# Designing a minibinder against a putative prophage protein

The target is a putative prophage protein from Bacillales, possibly a single domain of it: MLTNEDIRNLIASFKQINDPFLQKIWLPDNGEKSSLKLQSNLTTFTVDLNRAGRKAPKCTFQLREDLHRDTKLIRLDLCGPAHENPNGDFEYANQIIACPHIHIADEKYGDSIAYPLNENYAKMYLTSEELEDIAVVFRKFLERIHVVKLDKFEIYVNTTILY

The starting binder: MKIVRLNGELWADVDPPDPVVLENGEIIEGEFELMFEFVEETNEVDPYSIDLEDAETGEEYKLNNPEELLKKAAEIASEAVKEAKEKAAQ

Co-folded model of the target and the binder:
């Protein structure tokens, strides 16, 4: 079981994209999923890019450590159903938080707490203009989880087969 | 069924085998979307890639005892990859 200190340290650790040949990141189209492998000095991670949903649009970016893959350390939900937070002794207890929102794992609550954007605990800062461009949002998510050397990569939205 | 290659990965989106059993033991009915990554190098489903959702609402579900589902998913994915490779060779 991860402690809150473990969760904080995993999210804050500096990470790099694990594929030395990758220069282009293709965001999935509606109905698709993909992942991105990352590494730090101590461990490896997977970022999930989830736009699944045959009828209801979904767009979720999330981070997992490969040693604790059942724990969603941090998850940004751009669209999808609103989230009902559990009871508890925290600021957003018992609130319904509409998308876009962000989950941060907790040792007691797991990934069940959603936070609104642009607030000081979860620190996922996105303007209305940035929210209109999913590639910008994804880059900001990678920055939030401390992925470095992002200027080496181009992020594309169009998933048309590339020749 | 839909198979997508993206960022060097192979992903499947299928209808799950009936019945669907949730983490709490509840058996649910409805239209569901089951997605997973098939790892070509090992011919296996990545068990941590599995995503089960209500096709109408997008609501995520946690599965009880996914081992059997993983075996069925691997069979589905292996057949889908085989068909895709045969089509590409035409």
């Amino acid at each position: 079981m991860l402690t809150n200190e473990d969760i904080r340290n995993l999210i804050a650790s500096f990470k790099q994209i694990n594929d030395p040949f990758l220069q282009k990141i293709w965001l999935p189209d509606n109905g698709e999923k993909s992942s991105l492998k990352l590494q730090s000095n101590l461990t490896t991670f997977t970022v999930d890019l989830n736009r699944a949903g045959r009828k209801a649009p979904k767009c979720t970016f999330q981070l997992r450590e490969d040693l604790h893959r059942d724990t969603k350390l941090i998850r940004l939900d751009l669209c999808g159903p609103a989230h009902e937070n559990p009871n508890g002794d925290f600021e957003y207890a018992n609130q319904i938080i509409a998308c876009p929102h962000i989950h941060i794992a907790d040792e007691k609550y797991g990934d069940s707490i959603a936070y609104p954007l642009n607030e000081n605990y979860a620190k996922m800062y996105l303007t209305s203009e940035e929210l209109e461009d999913i590639a910008v949002v994804f880059r900001k998510f990678l920055e939030r989880i401390h992925v470095v050397k992002l200027d080496k990569f181009e992020i594309y939205v169009n998933t048309t087969i590339l020749y | 069924m839909k198979i997508v290659r993206l960022n060097g990965e192979l992903w499947a989106d299928v209808d799950p085998p009936d019945p669907v059993v949730l983490e709490n033991g509840e058996i649910i009915e409805g239209e569901f979307e089951l997605m997973f990554e098939f790892v070509e190098e090992t011919n296996e489903v990545d068990p941590y890639s599995i995503d089960l959702e209500d096709a109408e609402t997008g609501e995520e579900y946690k599965l009880n005892n996914p081992e059997e589902l993983l075996k069925k998913a691997a069979e589905i994915a292996s057949e889908a990859v085989k068909e895709a490779k045969e089509k590409a060779a035409q």

Every structure and binding effect here is predicted by a computer model, not measured.

1. Does mutating the binder's Glu9 to Met, Glu31 to Ala and Glu56 to Asp favour binding or disfavour it? Glu9, on a strand, hydrogen-bonds to the target's Ser34 and Ser35, while the two loop glutamates form salt bridges with its Lys55. The prediction disfavours it, and the model cannot place the variant reliably. Met lacks Glu's hydrogen-bonding group and Ala its charge, so either loss could matter.

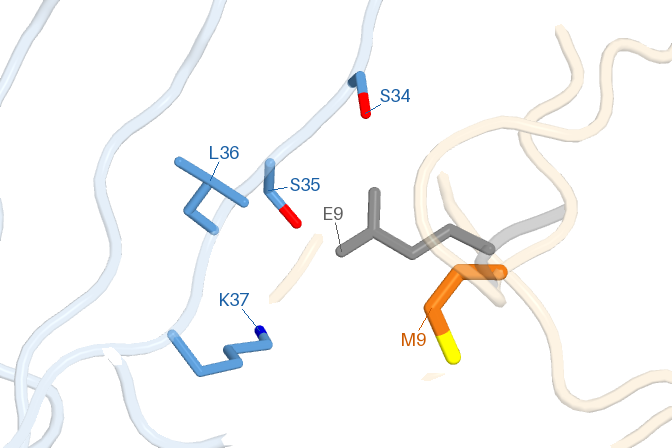
Glu9 to Met near the target's Ser34 and Ser35, with the old side chain gray, the new one orange and target residues blue. Dashes in these pictures mark polar contacts in a single prediction; some don't hold up in repeat predictions, and the text doesn't count them.

2. Do Glu9 to Thr and Glu37 to Phe push predicted affinity up or down? The binder's Glu9 bonds to the target's Ser34 and Ser35, and Glu37, on another strand, only grazes Ser35. Down, with no dependable binding arrangement. Two acids are removed near a lysine-bearing target strand, but the contacts do not establish a cause.

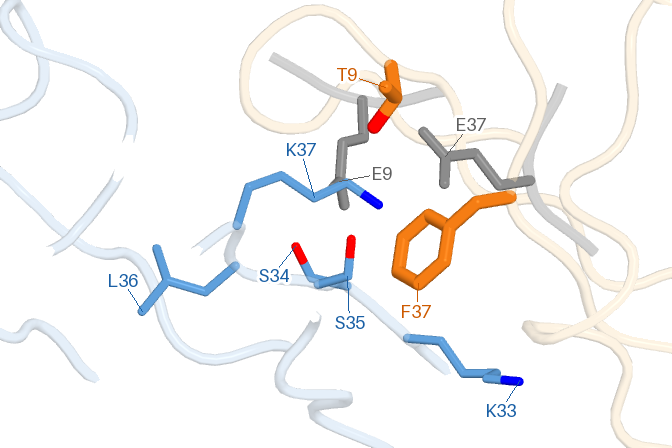
Glu9 to Thr and Glu37 to Phe, overlaid on the earlier pose beside target residues Lys33 to Lys37.

3. Would swapping the running best for a variant with Glu9 to Asp, Glu31 to Asp and Glu60 to Phe improve our hit? Glu9 bonds to the target's serines, Glu31 pairs with its Lys55, and Glu60, in a loop, with its Lys58 and Lys72. No, it is a predicted setback, and the docking is uncertain. Asp keeps the charge but may fall short, while Phe cannot form salt bridges.

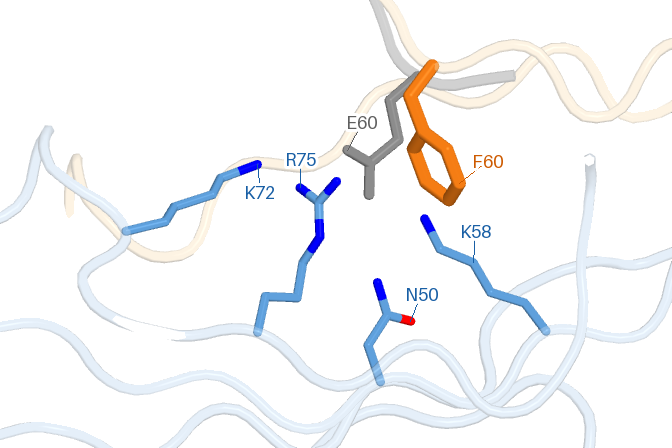
Glu60 to Phe, overlaid on the earlier pose near the target's Lys58 and Lys72.

4. Is the binder improved by Tyr48 to Trp, Glu53 to Leu and Glu60 to His? Tyr48, in a loop, rests against the target's Arg69 and bonds through its backbone to Arg64. Glu53, on a strand, shares the target's Lys58 with Glu60. It appears not: modelled binding worsens and no clear complex emerges. Removing both acidic partners of Lys58 may be costly, as may the bulkier Trp.

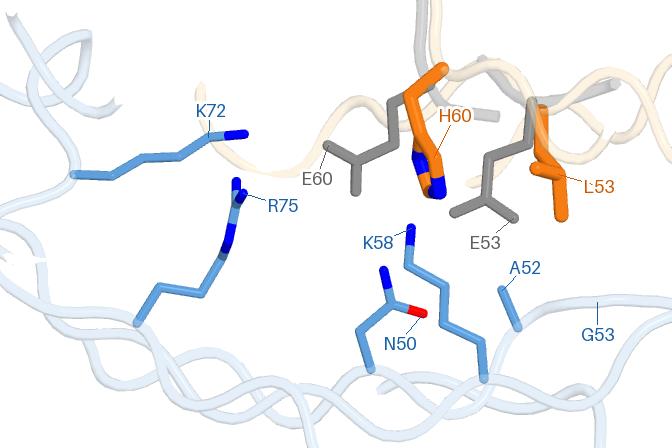
Glu60 to His and Glu53 to Leu, overlaid on the earlier pose near the target's Ala52, Lys58 and Lys72.

5. Is a variant with Glu31 to Tyr and Met35 to Asp worse at binding than the running best? Glu31 pairs with the target's Lys55, and Met35, on a strand, lies against its Glu32, Lys33 and Ala52. Yes, it is predicted to be worse, with its position unresolved. Asp would replace greasy packing with a negative charge near the target's Glu32, a plausible penalty on top of the lost salt bridge.

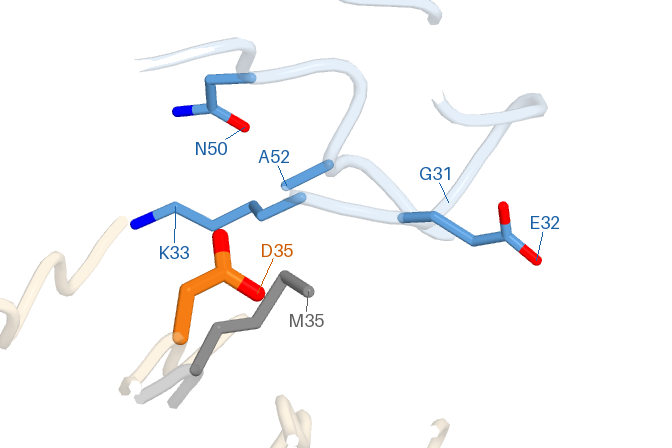
Met35 to Asp, overlaid on the earlier pose near the target's Glu32, Lys33 and Ala52.

6. Is binding better after Glu9 to Arg, Phe32 to Leu and Ala55 to Asp, or not? Glu9 bonds to the target's serines. The binder's Phe32, on a strand, and Ala55, in a loop, only brush the target's Arg54 loop. It is predicted to be worse, and the model settles on no pose. Arg brings a long, positive side chain toward the target's Lys37, which may be unwelcome.

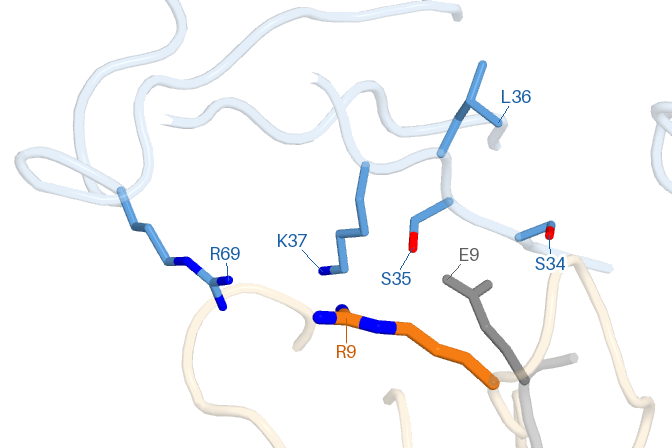
Glu9 to Arg, overlaid on the earlier pose near the target's Ser34, Ser35 and Lys37.

7. Do Lys2 to Gln, Glu33 to Asn and Asp51 to Glu favour binding or disfavour it? These strand residues form salt bridges with the target's Glu32, Arg54 and Lys33 respectively. Glu33 also bonds to the backbone of its Gly53 and Arg54, and Asp51 to its Asn50. They disfavour it in the model, leaving the placement doubtful. Gln and Asn are neutral, and the longer Glu may overshoot its partners.

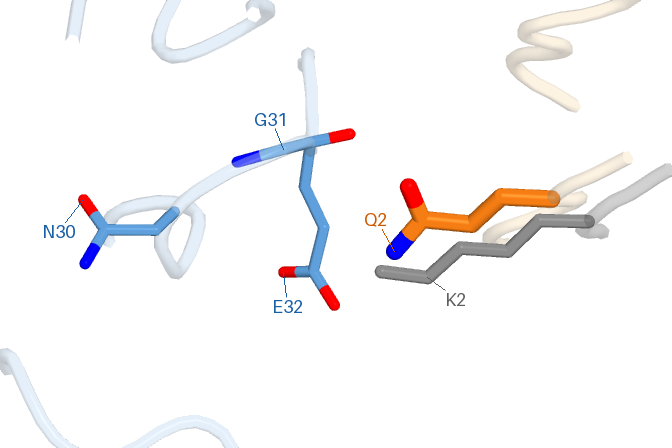
Lys2 to Gln, overlaid on the earlier pose near the target's Gly31 and Glu32.

8. Which way do Glu31 to Phe, Tyr48 to Phe and Glu56 to Gln push affinity? Both glutamates pair with the target's Lys55, and Tyr48 leans on its Arg69. Down, by prediction, with no trustworthy complex. Phe48 keeps the aromatic ring, so stripping Lys55 of both acidic partners seems the likelier cause, though neither change is tested alone.

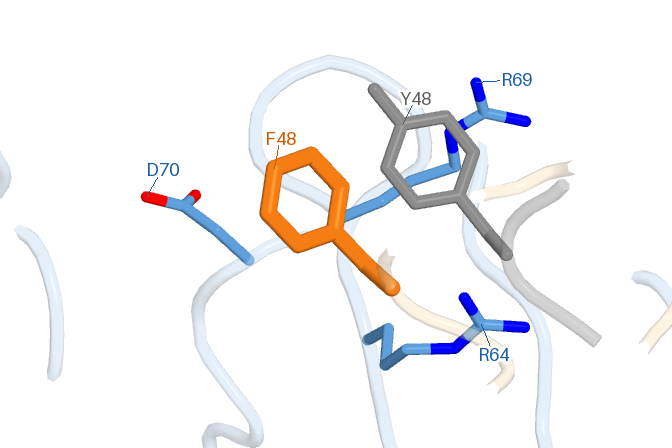
Tyr48 to Phe beside the target's Arg64, Arg69 and Asp70.

9. Would adopting Lys2 to Tyr and Glu31 to Asp improve our hit? The binder's Lys2 forms a salt bridge with the target's Glu32, and its Glu31 one with the target's Lys55. No, the model reports a setback and cannot seat the binder convincingly. Tyr gives up the positive charge and Asp shortens the reach, so both pairings may suffer.

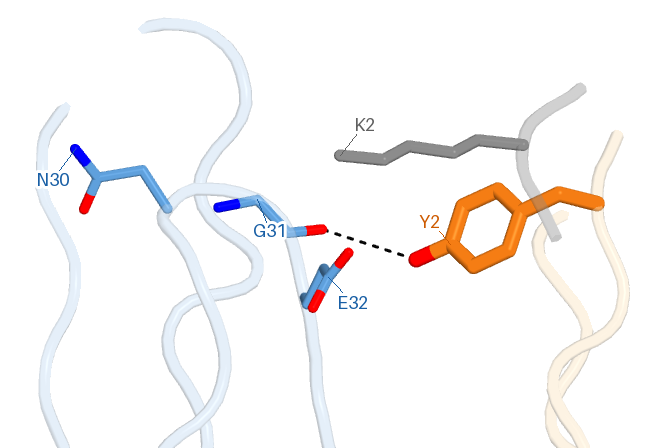
Lys2 to Tyr beside the target's Asn30, Gly31 and Glu32.

10. Is the binder improved by Val14 to Ala, Glu33 to Asp and Asp51 to Arg? Val14, on a strand, skims the target's Arg54, Glu33 grips that same arginine, and Asp51 engages its Lys33 and Asn50. It appears not: predicted binding worsens and the pose is unclear. Arg51 would face a like charge in Lys33, and Asp33 may be too short to keep the backbone bonds.

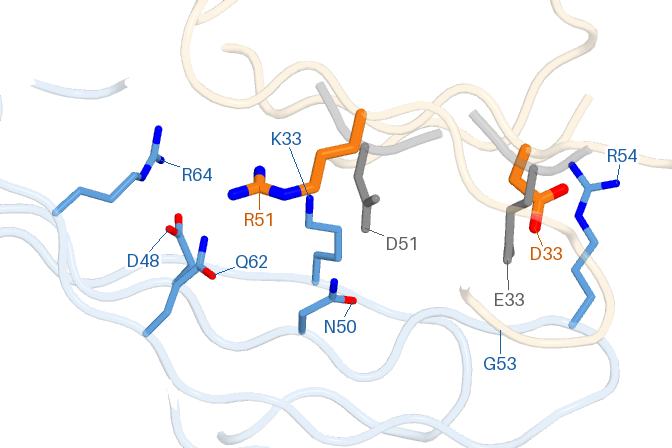
Asp51 to Arg and Glu33 to Asp, overlaid on the earlier pose near the target's Lys33, Asn50 and Arg54.

11. Is a variant with Glu9 to Thr, Glu53 to Phe and Tyr61 to Leu worse at binding than the running best? Glu9 bonds to the target's serines, Glu53 pairs with its Lys58, and Tyr61, in a loop, has no lasting target contact. No, it is predicted to be better, and all three mutations carry forward. Phe53 lies against the target's Ala52, Gly53 and Lys58, Thr9 bonds to Ser34, and Leu61 makes no steady contact. The binder's Leu6 gains a backbone bond to Ser34 and its Asn7 packs against Leu36, though its Asp51 stops packing against Lys33. A ring probably suits the flat Ala–Gly patch, and unlike in step 4, Glu60 is retained. Still, no mutation is isolated.

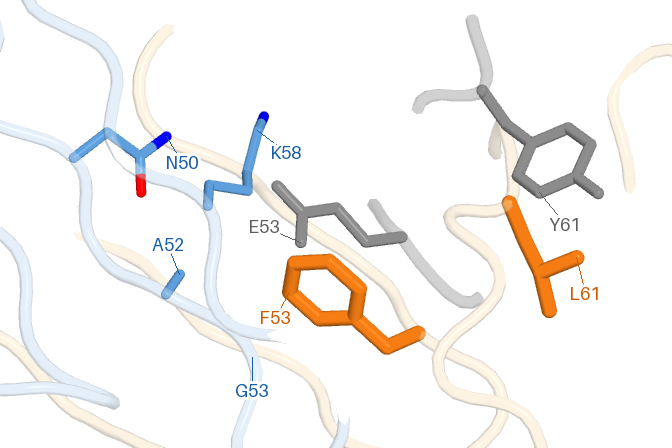
Glu53 to Phe and Tyr61 to Leu, with the target's Asn50, Ala52, Gly53 and Lys58.

12. Is binding better after Val4 to Phe, Asp13 to Glu and Tyr48 to Asp, or not? On the binder's strands, Val4 grazes the target's Glu32 and Asp13 pairs with its Arg54. Tyr48 now covers the target's Arg69 and Asp70. It is predicted to be far worse, with no reliable docking. Asp48 would lose the ring and put an acid near Asp70, while Phe4 may crowd the edge of the interface.

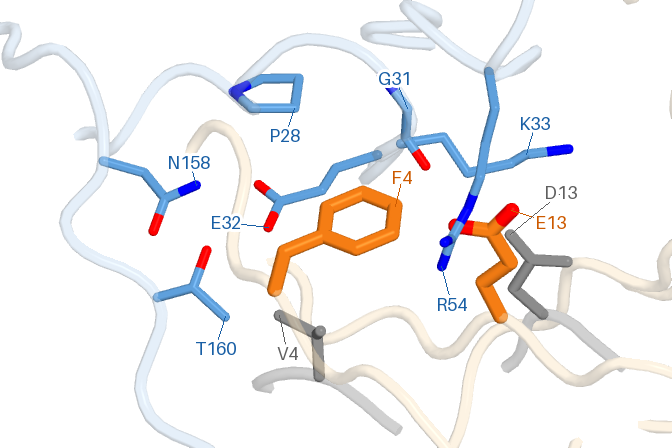
Asp13 to Glu and Val4 to Phe, overlaid on the earlier pose near the target's Glu32 and Arg54.

13. Do Val4 to Tyr, Asn7 to Met and Trp11 to His favour binding or disfavour it? Val4 is marginal, but Asn7, in a loop, bonds to the target's Trp26 backbone and Ser34, and touches its Leu36. Trp11, on a strand, covers the target's Glu32 and Lys33 and bonds to the latter's backbone. The prediction strongly disfavours it, and the binder finds no definite seat. Met cannot reproduce the amide's hydrogen bonds and His offers less surface than Trp, both plausible losses.

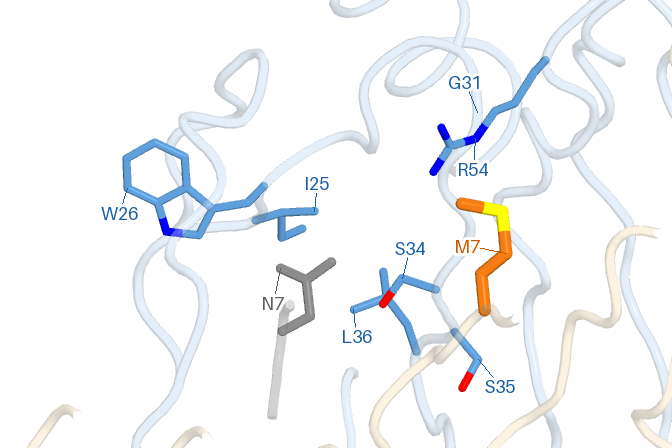
Asn7 to Met, overlaid on the earlier pose near the target's Trp26, Ser34 and Leu36.

14. Do Val14 to Ile, Glu37 to Phe and Leu70 to Ile push affinity up or down? Glu37 now bonds to the target's Ser35, while Val14 and the helix residue Leu70 have no steady target contact. Up, by a large predicted margin, and this becomes the running best. Phe37 spreads over the target's Lys33, Ser34 and Ser35, and neither isoleucine engages the target. Thr9 shifts its bonding from Ser34 to Ser35 and the binder's Asp46 pairs with the target's Arg64, while the salt bridges from its Lys2 and Asp13 lapse. The new ring is a likely contributor, but Thr9 with Phe37 fared worse in step 2, so any benefit seems to depend on the other mutations now present.

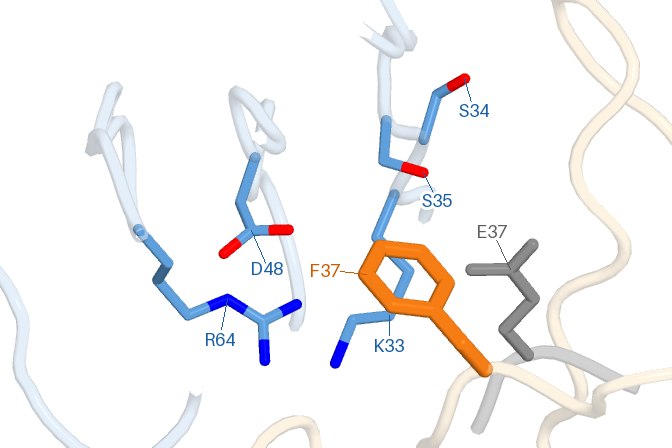
Glu37 to Phe beside the target's Lys33, Ser34 and Ser35.

15. Would swapping in a variant with Leu6 to Val, Tyr48 to Arg and Gly58 to Ile improve our hit? Leu6, on a strand, nestles against the target's Pro28 and Ser34, with a backbone bond to the serine. Tyr48 covers its Arg69 and Asp70, and Gly58, in a loop, brushes its Lys55. No, it is a large predicted setback with an uncertain pose. Val may not reach Pro28, Arg48 could repel Arg69, and Ile could strain a loop built around glycine.

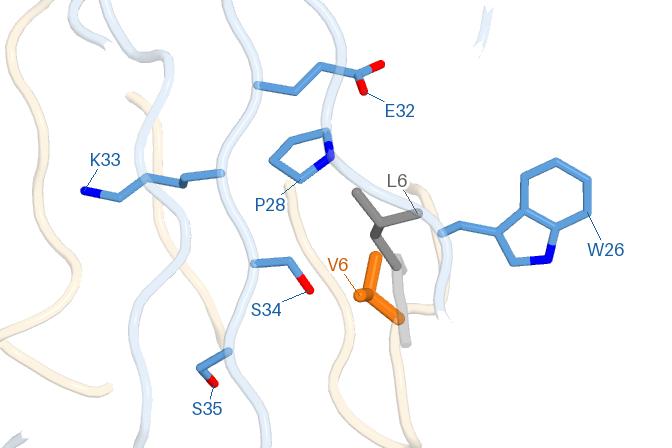
Leu6 to Val, overlaid on the earlier pose near the target's Trp26, Pro28 and Ser34.

16. Is the binder improved by Val4 to Ser and Ala12 to Gly? Both sit on strands, and neither makes steady contact with the target in the running best. It appears so in the model, and both are kept. The new residues also stay clear of the target, yet the binder's Lys2 pairs with the target's Glu32 again, and its Asp13 and Asp15 with Arg54. Trp11 loses its bond to the target's Lys33 backbone. Smaller side chains may let the strands settle differently, but direct contacts do not explain the gain.

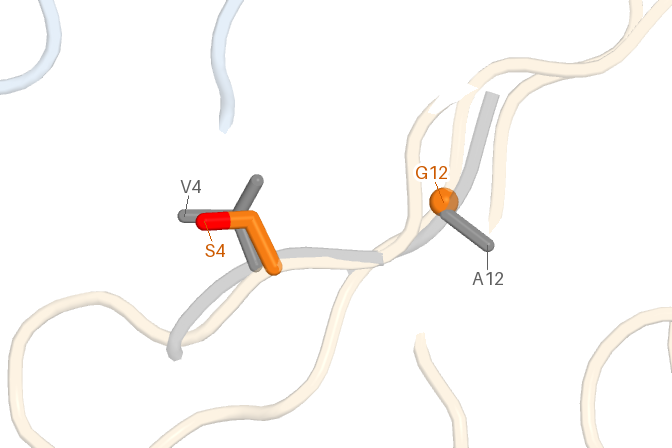
Val4 to Ser and Ala12 to Gly, with no target residue close enough to be drawn.

17. Is a variant with Asp13 to Glu, Asp15 to Glu and Ala55 to Asp worse at binding than the running best? Asp13 and the loop residue Asp15 both pair with the target's Arg54, and Ala55 skims its Lys55. Yes, it is predicted to be far worse. Glu13 keeps its salt bridge, but Glu15 and Asp55 make no steady contact. Phe53 gains packing against the target's Arg54, while the binder's Glu33 loses its hold on Gly53 and the Arg54 backbone, and its Lys2 lets go of Glu32. The longer acids may disturb the arrangement around Arg54, although Asp55 could share the blame.

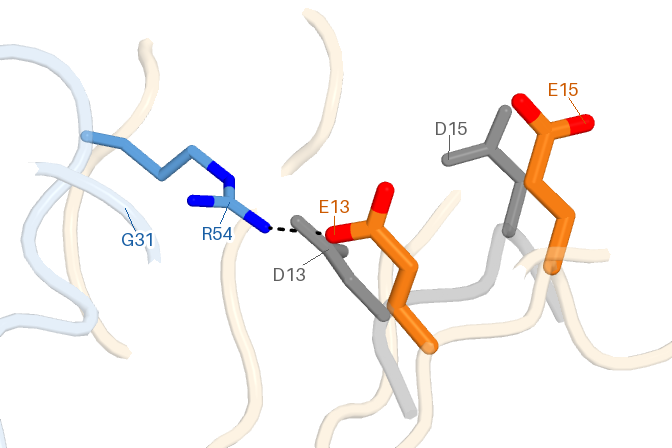
Asp13 to Glu and Asp15 to Glu, with the target's Gly31 and Arg54.

The best design overall comes from step 16 and has a confidently modelled interface, with far better predicted binding than the start. It carries Val4 to Ser, Glu9 to Thr, Ala12 to Gly, Val14 to Ile, Glu37 to Phe, Glu53 to Phe, Tyr61 to Leu and Leu70 to Ile.

Its sequence: MKISRLNGTLWGDIDPPDPVVLENGEIIEGEFELMFFFVEETNEVDPYSIDLFDAETGEELKLNNPEELIKKAAEIASEAVKEAKEKAAQ

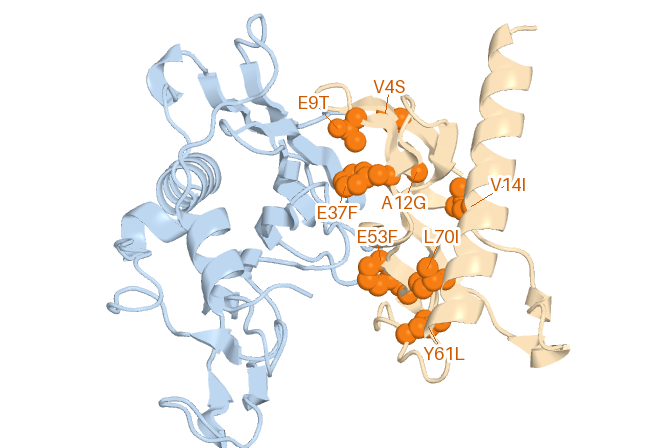
The whole final complex, with the target pale blue, the binder pale orange and side chains that differ from the start as orange spheres.

What does this target want from a binder? Mutations always came in groups, so these preferences are inferences. Along the target's strand from Glu32 to Leu36, the predictions favour broad packing from the binder's Leu6, Trp11, Met35 and Phe37, with compact hydrogen-bonding side chains at Asn7 and Thr9. They also favour aromatic rings at Phe53, over the target's Ala52 and Gly53, and at Tyr48, over its Arg69 and Asp70.

Around that packing, the predictions favour acids facing the target's positive charges: Asp13, Asp15 and Glu33 for Arg54, Asp51 for Lys33 and Lys58, Glu60 for Lys58, Glu41 for Lys37 and Asp46 for Arg64. The binder's Lys2 supplies the opposite charge for the target's Glu32.

The predictions argue against bulky rings at binder position 4, charges at 35 or 48, Arg at 9 or 51, and removing the acids at 31 and 56 together. Even exchanging Asp and Glu calls for care, since every variant that did so was predicted to bind worse.